Designing a minibinder against an Eco29kI family endonuclease

The target is an Eco29kI family restriction endonuclease from Cyanobacteriota, or possibly one domain of it.

Target sequence: MPLEVFQAPPTLRDQLIEFQTRQHCYPLTELEELKEELAGYVGVYLLYYGGEFPLYSAITYTNQNSCCLPIYIGKAENPGKRTGTGTITGGLIGRLREHRNSIRQANNLNVADFHFTVVAMAVDLVAWGESVLIRHFRPVWCSIISGFGIHAPGKGRSLQMRSLWDEIHSGRSFATLLPANPITISNLQPQVTQHCQKLCVHLGCPCLGGDNKI

Starting binder: MPRRWPFSREEYRKFRELIEVIREEGRRREGPLSEEEVIELAREAHRELGLSKRFLRSMMEEIRYEARASGLSDEEKKELLRRAIEELMRRS

Computed backbone of the complex, before any changes:
Amino acid sequence: MPLEVFQAPPTLRDQLIEFQTRQHCYPLTELEELKEELAGYVGVYLLYYGGEFPLYSAITYTNQNSCCLPIYIGKAENPGKRTGTGTITGGLIGRLREHRNSIRQANNLNVADFHFTVVAMAVDLVAWGESVLIRHFRPVWCSIISGFGIHAPGKGRSLQMRSLWDEIHSGRSFATLLPANPITISNLQPQVTQHCQKLCVHLGCPCLGGDNKI
Amino acid sequence: MPRRWPFSREEYRKFRELIEVIREEGRRREGPLSEEEVIELAREAHRELGLSKRFLRSMMEEIRYEARASGLSDEEKKELLRRAIEELMRRS
Repeated sequence: MPLEVFQAPPTLRDQLIEFQTRQHCYPLTELEELKEELAGYVGVYLLYYGGEFPLYSAITYTNQNSCCLPIYIGKAENPGKRTGTGTITGGLIGRLREHRNSIRQANNLNVADFHFTVVAMAVDLVAWGESVLIRHFRPVWCSIISGFGIHAPGKGRSLQMRSLWDEIHSGRSFATLLPANPITISNLQPQVTQHCQKLCVHLGCPCLGGDNKI
Repeated sequence: MPRRWPFSREEYRKFRELIEVIREEGRRREGPLSEEEVIELAREAHRELGLSKRFLRSMMEEIRYEARASGLSDEEKKELLRRAIEELMRRS
């Protein structure tokens, strides 16, 4: 018969979700101004999109007043390090820099359209906290359009296709040599829009194509 | 309110116009814009587009990135990003 599984109490998840709502939302363009503040912390980061790429119109609508529905959630389990030249690398700042560079490389995204929050926590909680927040928000870049989190020369086998993310947001150098992914934006548009419409109601955020008056 | 966007949607929209101006000028002259030219474009954006000084300060790293990349070939842009990524990941 199945093993009994230890579960974190539901109140702990609710506390984390509430705690993340109190975090400041920073422009991604200001990332370097936060490097000293982020150094030494581990935790979860959430990226929010507010631009005009048509596939994400429901996300932008939902975020029209505040950082409400993240497009991506990730983590850093190790603190940043100061190098011999005095720069800070790795950790939260390193992960966010990698993502900023991915966005810079994409031909149809702009860094200015992104904001982020950070949820600092004890190292033993980081993997759990990321999982809780991903399940709660189901970010489009985590659930539907995968591949954003892949950075270095990657898993480039000669027969591996581009990720969905790299097909839609072309430009990352490691992905330009991979075979095309046959998926199209028109195939994804209904999924992204419906996904966001379901979530925005549950999250209490503005909903594209709906009246969310209570 | 920690969750609010710090700037209006109209400011972000006007900023996309500024970025397109930077890209077009770089293509026309086939070379990157100088720091002095970037500063003057930001001043003009404040005067003509109404982008606040606070907004432009927040965006200056991206303005400088686009100015450096403007007028570069696709291969040169890839090399610029490769070097930036390597510098970020470098150990001393």

All structures and binding effects here come from computation, not experiment.

1. The binder mutant Pro2→Thr, Arg3→Leu, Leu81→Thr is predicted to bind worse than the starting design, which remains the incumbent. It has no reliable pose, so only the old contacts can guide us. In the binder's N-terminal loop, Arg3 hydrogen-bonds to target Gln20, Tyr48 and Cys67, using a polar side chain that leucine cannot imitate. Threonine may also cover target Arg104 and Gln105 less well than Leu81.

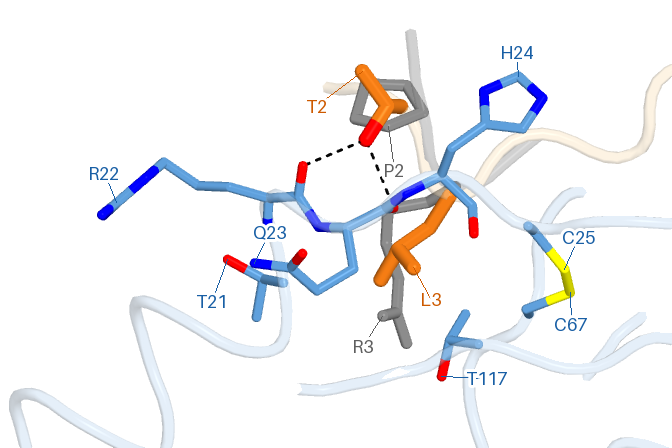
Arg3→Leu and Pro2→Thr near target Thr21, Cys25 and Cys67, with old side chains gray, new ones orange and target residues blue. Dashes in these pictures mark polar contacts in a single prediction; the discussion ignores those that don't recur across predictions.

2. Together, Tyr12→Phe, Arg16→Pro, Ser58→Ala and Glu62→Lys are predicted to be severely damaging, and the model cannot place the binder with confidence. The hydroxyls of Tyr12 and Ser58, suited to bonding with target His115 and Glu30, are removed. Proline probably disrupts helix 1, while lysine puts a positive charge where Glu62 paired with target Arg104.

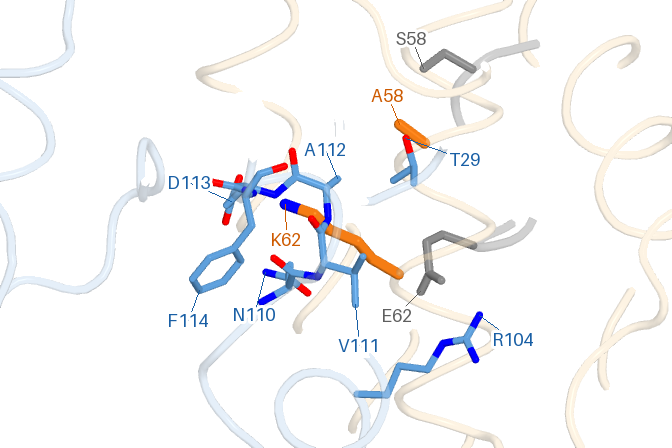
Glu62→Lys and Ser58→Ala, overlaid on the earlier pose, near target Thr29 and Arg104.

3. With Pro2→Gln, Arg3→His and Trp5→Gln, the mutant is far less likely to bind, by the model. No dependable pose emerges. Trp5 normally nestles among target Tyr49, Asn63, Ser66 and His115, and glutamine lacks its broad ring surface. Histidine is probably too short for the bonds of Arg3.

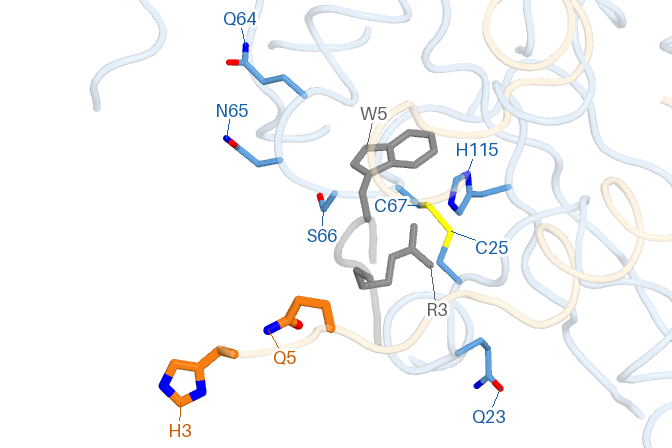
Trp5→Gln and Arg3→His, overlaid on the earlier pose, near target Ser66, Cys67 and His115.

4. Pro2→Lys, Pro6→Leu and Glu61→Lys are predicted to be deleterious as a set, leaving the pose uncertain. In the incumbent, Pro6 rests against target Pro27 and His115, and its rigid ring may steady the neighboring Trp5. Leucine offers no such restraint. Glu61, in helix 3, lies against target Glu32.

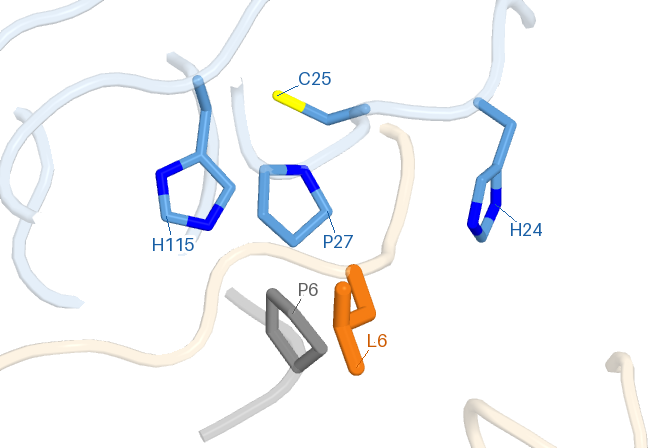
Pro6→Leu near target Pro27 and His115.

5. The mutant Arg4→Leu, Arg13→Gln, Arg16→His, Leu81→Phe is predicted to bind worse. Its placement is unresolved. Arg4 and Arg13 only graze the target, but Arg16 forms salt bridges with target Glu52 and Asp113. Removing two arginines near this acidic patch may be costly, as may a bulkier ring at position 81.

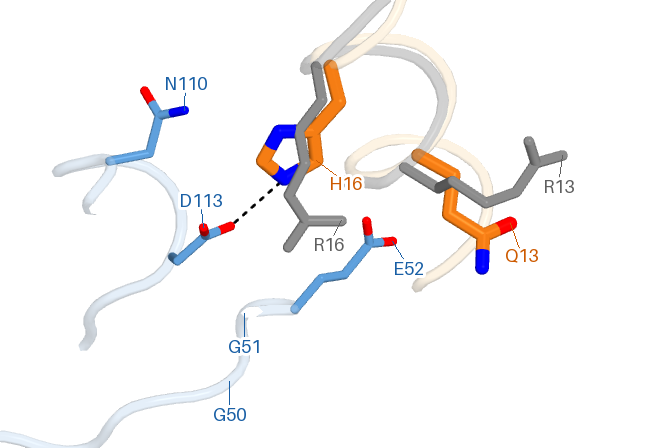
Arg16→His and Arg13→Gln near target Glu52 and Asp113.

6. Glu11→Asp, Lys78→Val and Ile85→Leu make binding much less likely, by the model. There is no trustworthy pose, and the old contacts explain little: Glu11 has no stable partner, Lys78 brushes target Thr176, and Ile85 leans on target Asn101.

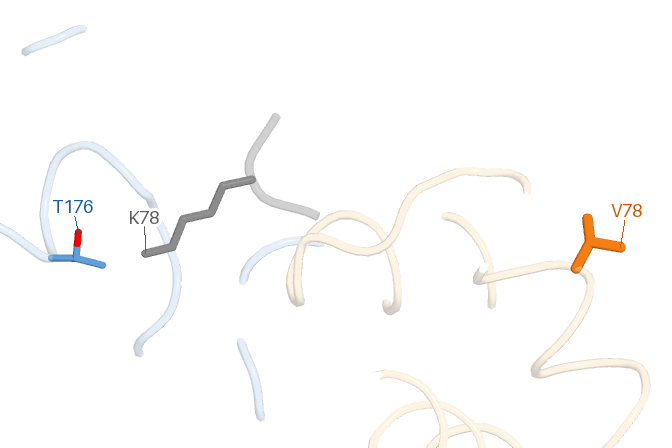
Lys78→Val, overlaid on the earlier pose, near target Thr176.

7. The combination Lys78→Glu, Arg91→Glu, Ser92→Glu is predicted to be highly advantageous and becomes the incumbent. From helix 4, Glu78 hydrogen-bonds to both the backbone and side chain of target Ser173; a carboxylate accepts such bonds, which lysine's amine cannot. Glu92 meets target Thr85, Leu88 gains contact with target Thr87, and Glu91 has no lasting partner. Glu78 is a plausible cause, but it is not tested alone.

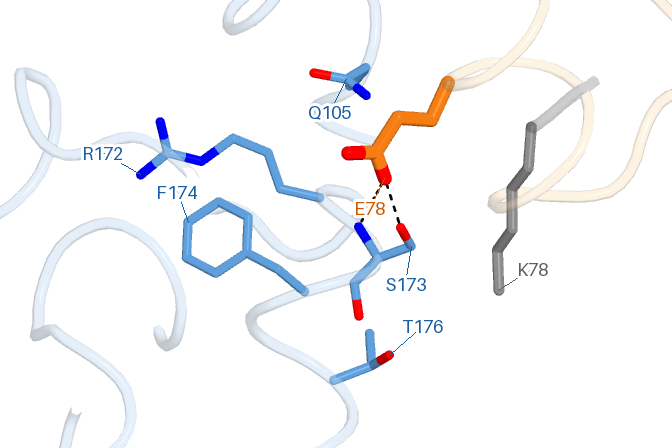
Lys78→Glu near target Gln105, Ser173 and Thr176.

8. A mutant carrying Glu61→Asp, Arg68→Lys, Glu78→Ile and Glu92→Ser is predicted to bind far worse. Ile78 still touches target Ser173, but its hydrocarbon side chain cannot hydrogen-bond. Farther along, the binder loses contact with target Thr85, Thr87 and Thr89, suggesting that helix 4 has loosened. Positions 61 and 68 contribute little contact before or after.

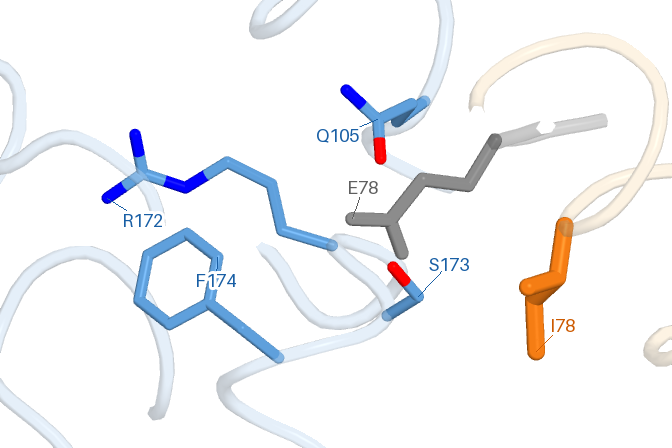
Glu78→Ile near target Gln105 and Ser173.

9. The model rates Arg9→His, Met59→Trp, Glu62→Leu and Glu75→Met as strongly deleterious, with no convincing pose. Leucine cannot keep the salt bridge from Glu62 to target Arg104, and tryptophan may crowd the space Met59 fills beside target Thr29 and Ala112. Histidine may fall short of the target backbone that Arg9 bonds to at Gly50 and Thr60.

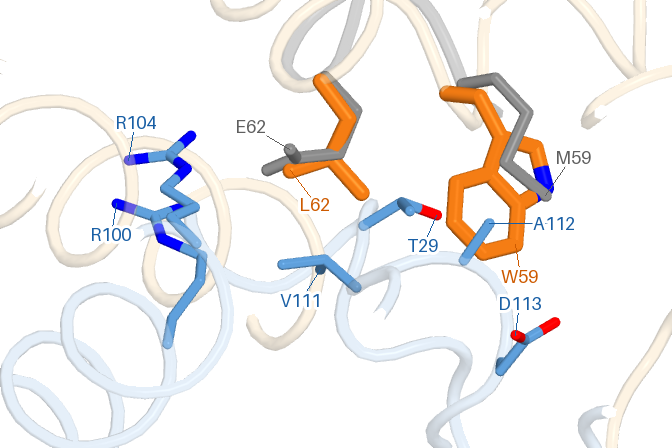
Glu62→Leu and Met59→Trp, overlaid on the earlier pose, near target Thr29, Arg104 and Ala112.

10. Glu61→Ile, Leu81→Arg, Ile85→Arg and Leu88→Ile are predicted to be very damaging. The binder's position becomes uncertain. In the incumbent, Leu81, Ile85 and Leu88 form a nonpolar stripe facing the target helix that carries Arg97, Asn101 and Arg104. Two new arginines there would probably be repelled.

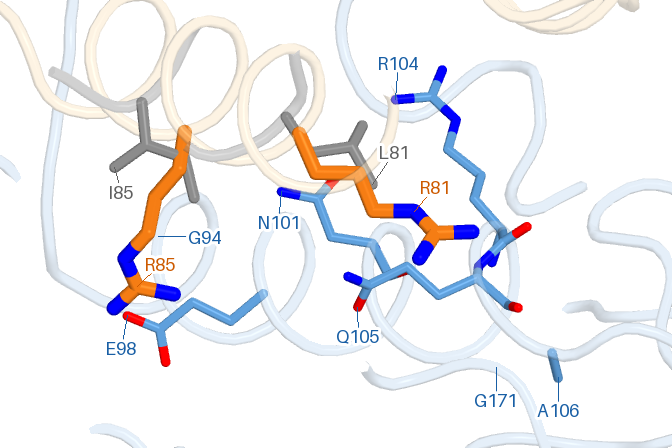
Leu81→Arg and Ile85→Arg, overlaid on the earlier pose, near target Asn101 and Arg104.

11. With Glu17→Arg, Glu30→Gly, Met89→Glu and Glu92→Ser, the binder is predicted to bind better, and this mutant takes over as incumbent. The contacts do not explain why. Binder positions 17 and 30 have no stable partners, Glu89 lies against target Thr89 as methionine did, and Ser92 only skims target Thr85. Glu92 thus appears dispensable, which points toward position 78 in mutant 8.

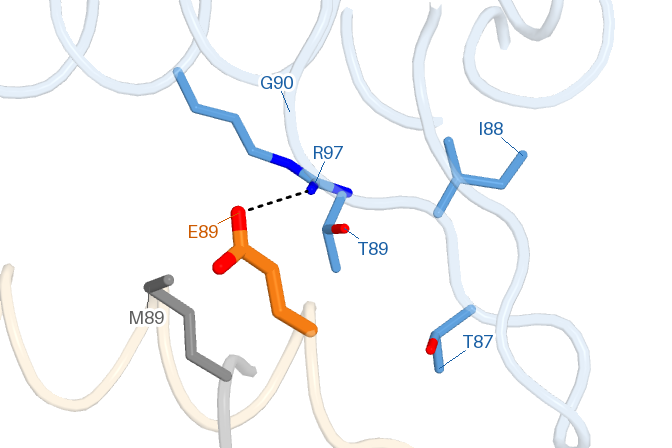
Met89→Glu near target Thr87, Thr89 and Arg97, with the old binder overlaid on the new pose.

12. Pro2→Leu, Arg16→His and Arg90→Lys are predicted to be beneficial, and all three enter the incumbent. Pro2 had slipped from the target; Leu2 lies against target His24 and restores a backbone hydrogen bond with target Cys25. His16 trades the arginine's salt bridges for a hydrogen bond to target Asp113, Tyr12 leaves target His115, and Lys90 stays free. The gain may come from Leu2, since His16 also appears in the unsuccessful mutant 5.

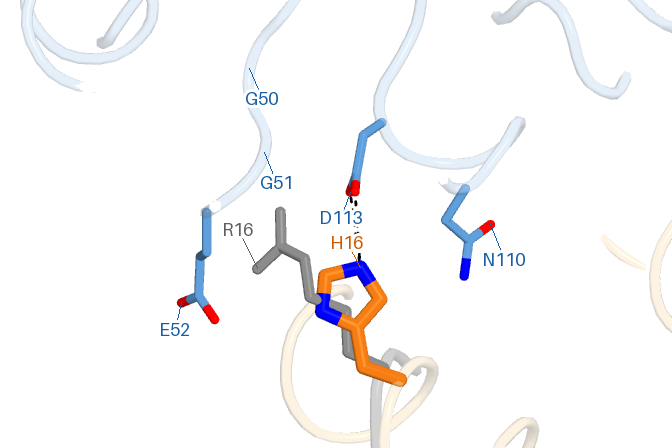
Arg16→His near target Gly50, Glu52 and Asp113.

13. The mutant Arg9→Glu, Met59→Ile, Glu75→Asp, Leu81→Val is much less likely to bind, by the model. Reversing the charge at position 9 removes a salt bridge with target Glu52 and a bond to target Gly50. The other three side chains lose reach: Ile59 and Asp75 only graze their partners, and Val81 keeps target Asn101 but not Arg104 or Gln105.

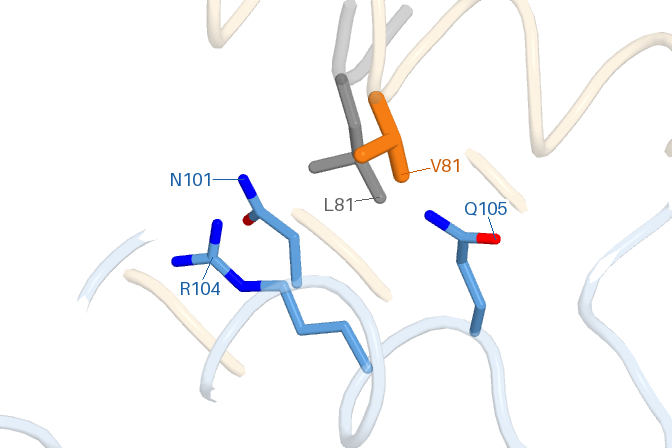
Leu81→Val near target Asn101, Arg104 and Gln105.

14. Arg3→Lys, Arg4→Lys, Arg9→Thr and Arg13→Pro together are predicted to bind far worse. The pose shifts, positions 3, 4 and 9 end up without stable contacts, and both salt bridges to target Glu52 vanish. Lys3 keeps the charge but none of the hydrogen bonds, suggesting that this site needs arginine's branched group of donors. Proline may also distort helix 1.

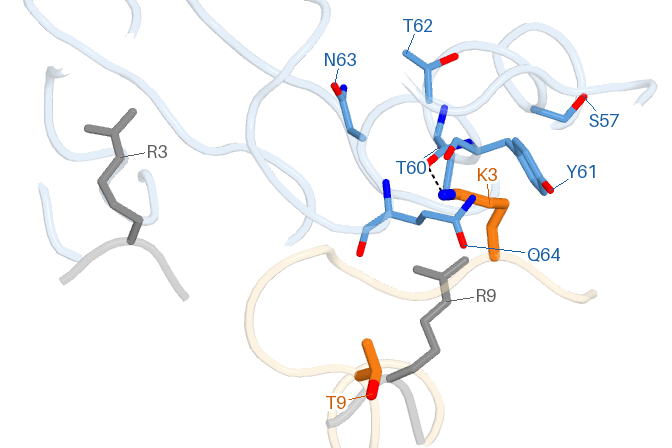
Arg3→Lys and Arg9→Thr near target Thr60, Asn63 and Gln64, with the old binder overlaid on the new pose.

15. For Arg9→Leu, Ser58→Asn and Glu61→Gln, the prediction is strongly deleterious. Asn58 still hydrogen-bonds to target Thr29 and Glu30, though it fits less closely against the latter, and Gln61 remains peripheral. The clearest loss is at position 9, where leucine can neither pair with target Glu52 nor bond to target Gly50.

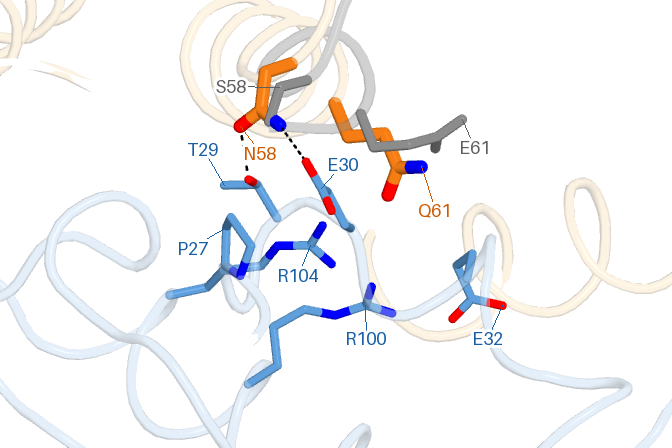
Ser58→Asn and Glu61→Gln near target Thr29, Glu30 and Glu32.

16. Ser58→Asp, Glu78→Lys and Glu89→Asp are predicted to be severely damaging. No firm pose is found. Aspartate brings a negative charge beside target Glu30, where serine made a hydrogen bond, and lysine presumably gives up the bonds from Glu78 to target Ser173.

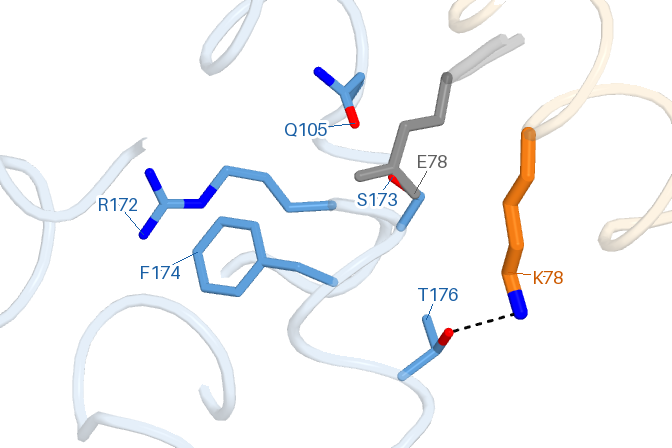
Glu78→Lys near target Gln105, Arg172 and Ser173.

17. The mutant Arg13→Lys, Glu62→Gln, Lys77→Glu, Ile85→Lys is predicted to bind much worse. Gln62 finds hydrogen bonds to target Asn110 and Ala112, but loses the salt bridge with target Arg104. Lys13 touches target Glu52 without forming a salt bridge, and Lys85 leaves target Arg97, perhaps through repulsion. The new bonds apparently cannot offset these losses.

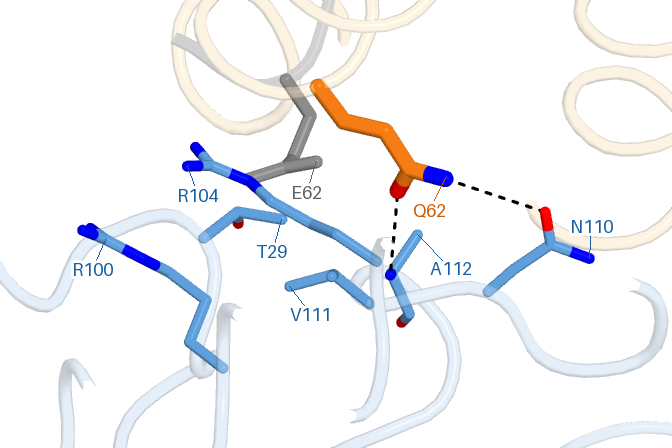
Glu62→Gln near target Arg104, Asn110 and Ala112.

18. With Leu2→Pro, Glu78→Ile and Glu89→Met, binding is far less likely, by the model, and the pose is unreliable. Proline removes the leucine that lay against target His24, and isoleucine again cannot hydrogen-bond to target Ser173. Pro2 and Met89 both served in an earlier incumbent, so Ile78 is the main suspect.

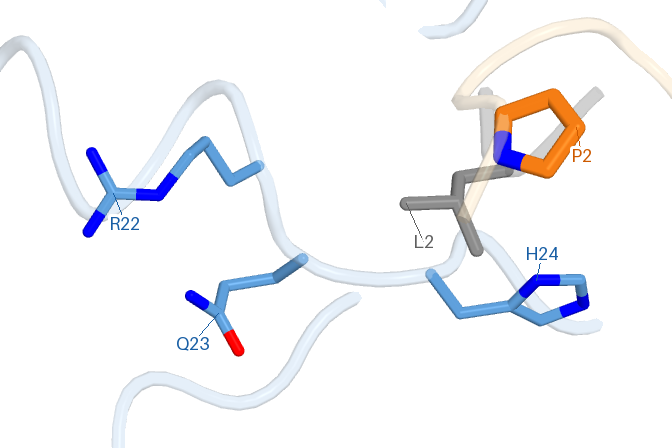
Leu2→Pro near target Arg22, Gln23 and His24.

The best design is mutant 12, which has a confidently modelled interface and is predicted to bind far better than the start. It carries Pro2→Leu, Arg16→His, Glu17→Arg, Glu30→Gly, Lys78→Glu, Met89→Glu, Arg90→Lys and Arg91→Glu.

Final binder: MLRRWPFSREEYRKFHRLIEVIREEGRRRGGPLSEEEVIELAREAHRELGLSKRFLRSMMEEIRYEARASGLSDEEKEELLRRAIEELEKES

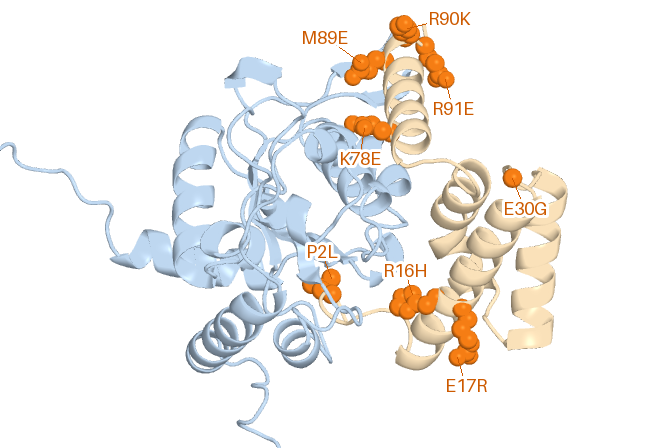
The whole final complex, with the target pale blue, the binder pale orange and side chains that differ from the start as orange spheres.

Because mutations always come in groups, each positional preference is an inference. In the binder's N-terminal loop, the predictions favor leucine at 2 against target His24, arginine at 3 for hydrogen bonds, and the rings of Trp5 and Pro6 beside target His115. Helix 1 does best with arginines at 9 and 13 facing target Glu52, while histidine at 16 can serve target Asp113.

In helix 3, the predictions favor a small hydroxyl at 58 by target Glu30, a flexible methionine at 59, and glutamate at 62 for target Arg104. In helix 4, they favor glutamate at 78 for target Ser173, followed by the nonpolar Leu81, Ile85 and Leu88. They argue against prolines within helix 1, shorter replacements for these contacts, acids facing target Glu30 or Glu52, and positive charges facing target Arg97 or Arg104.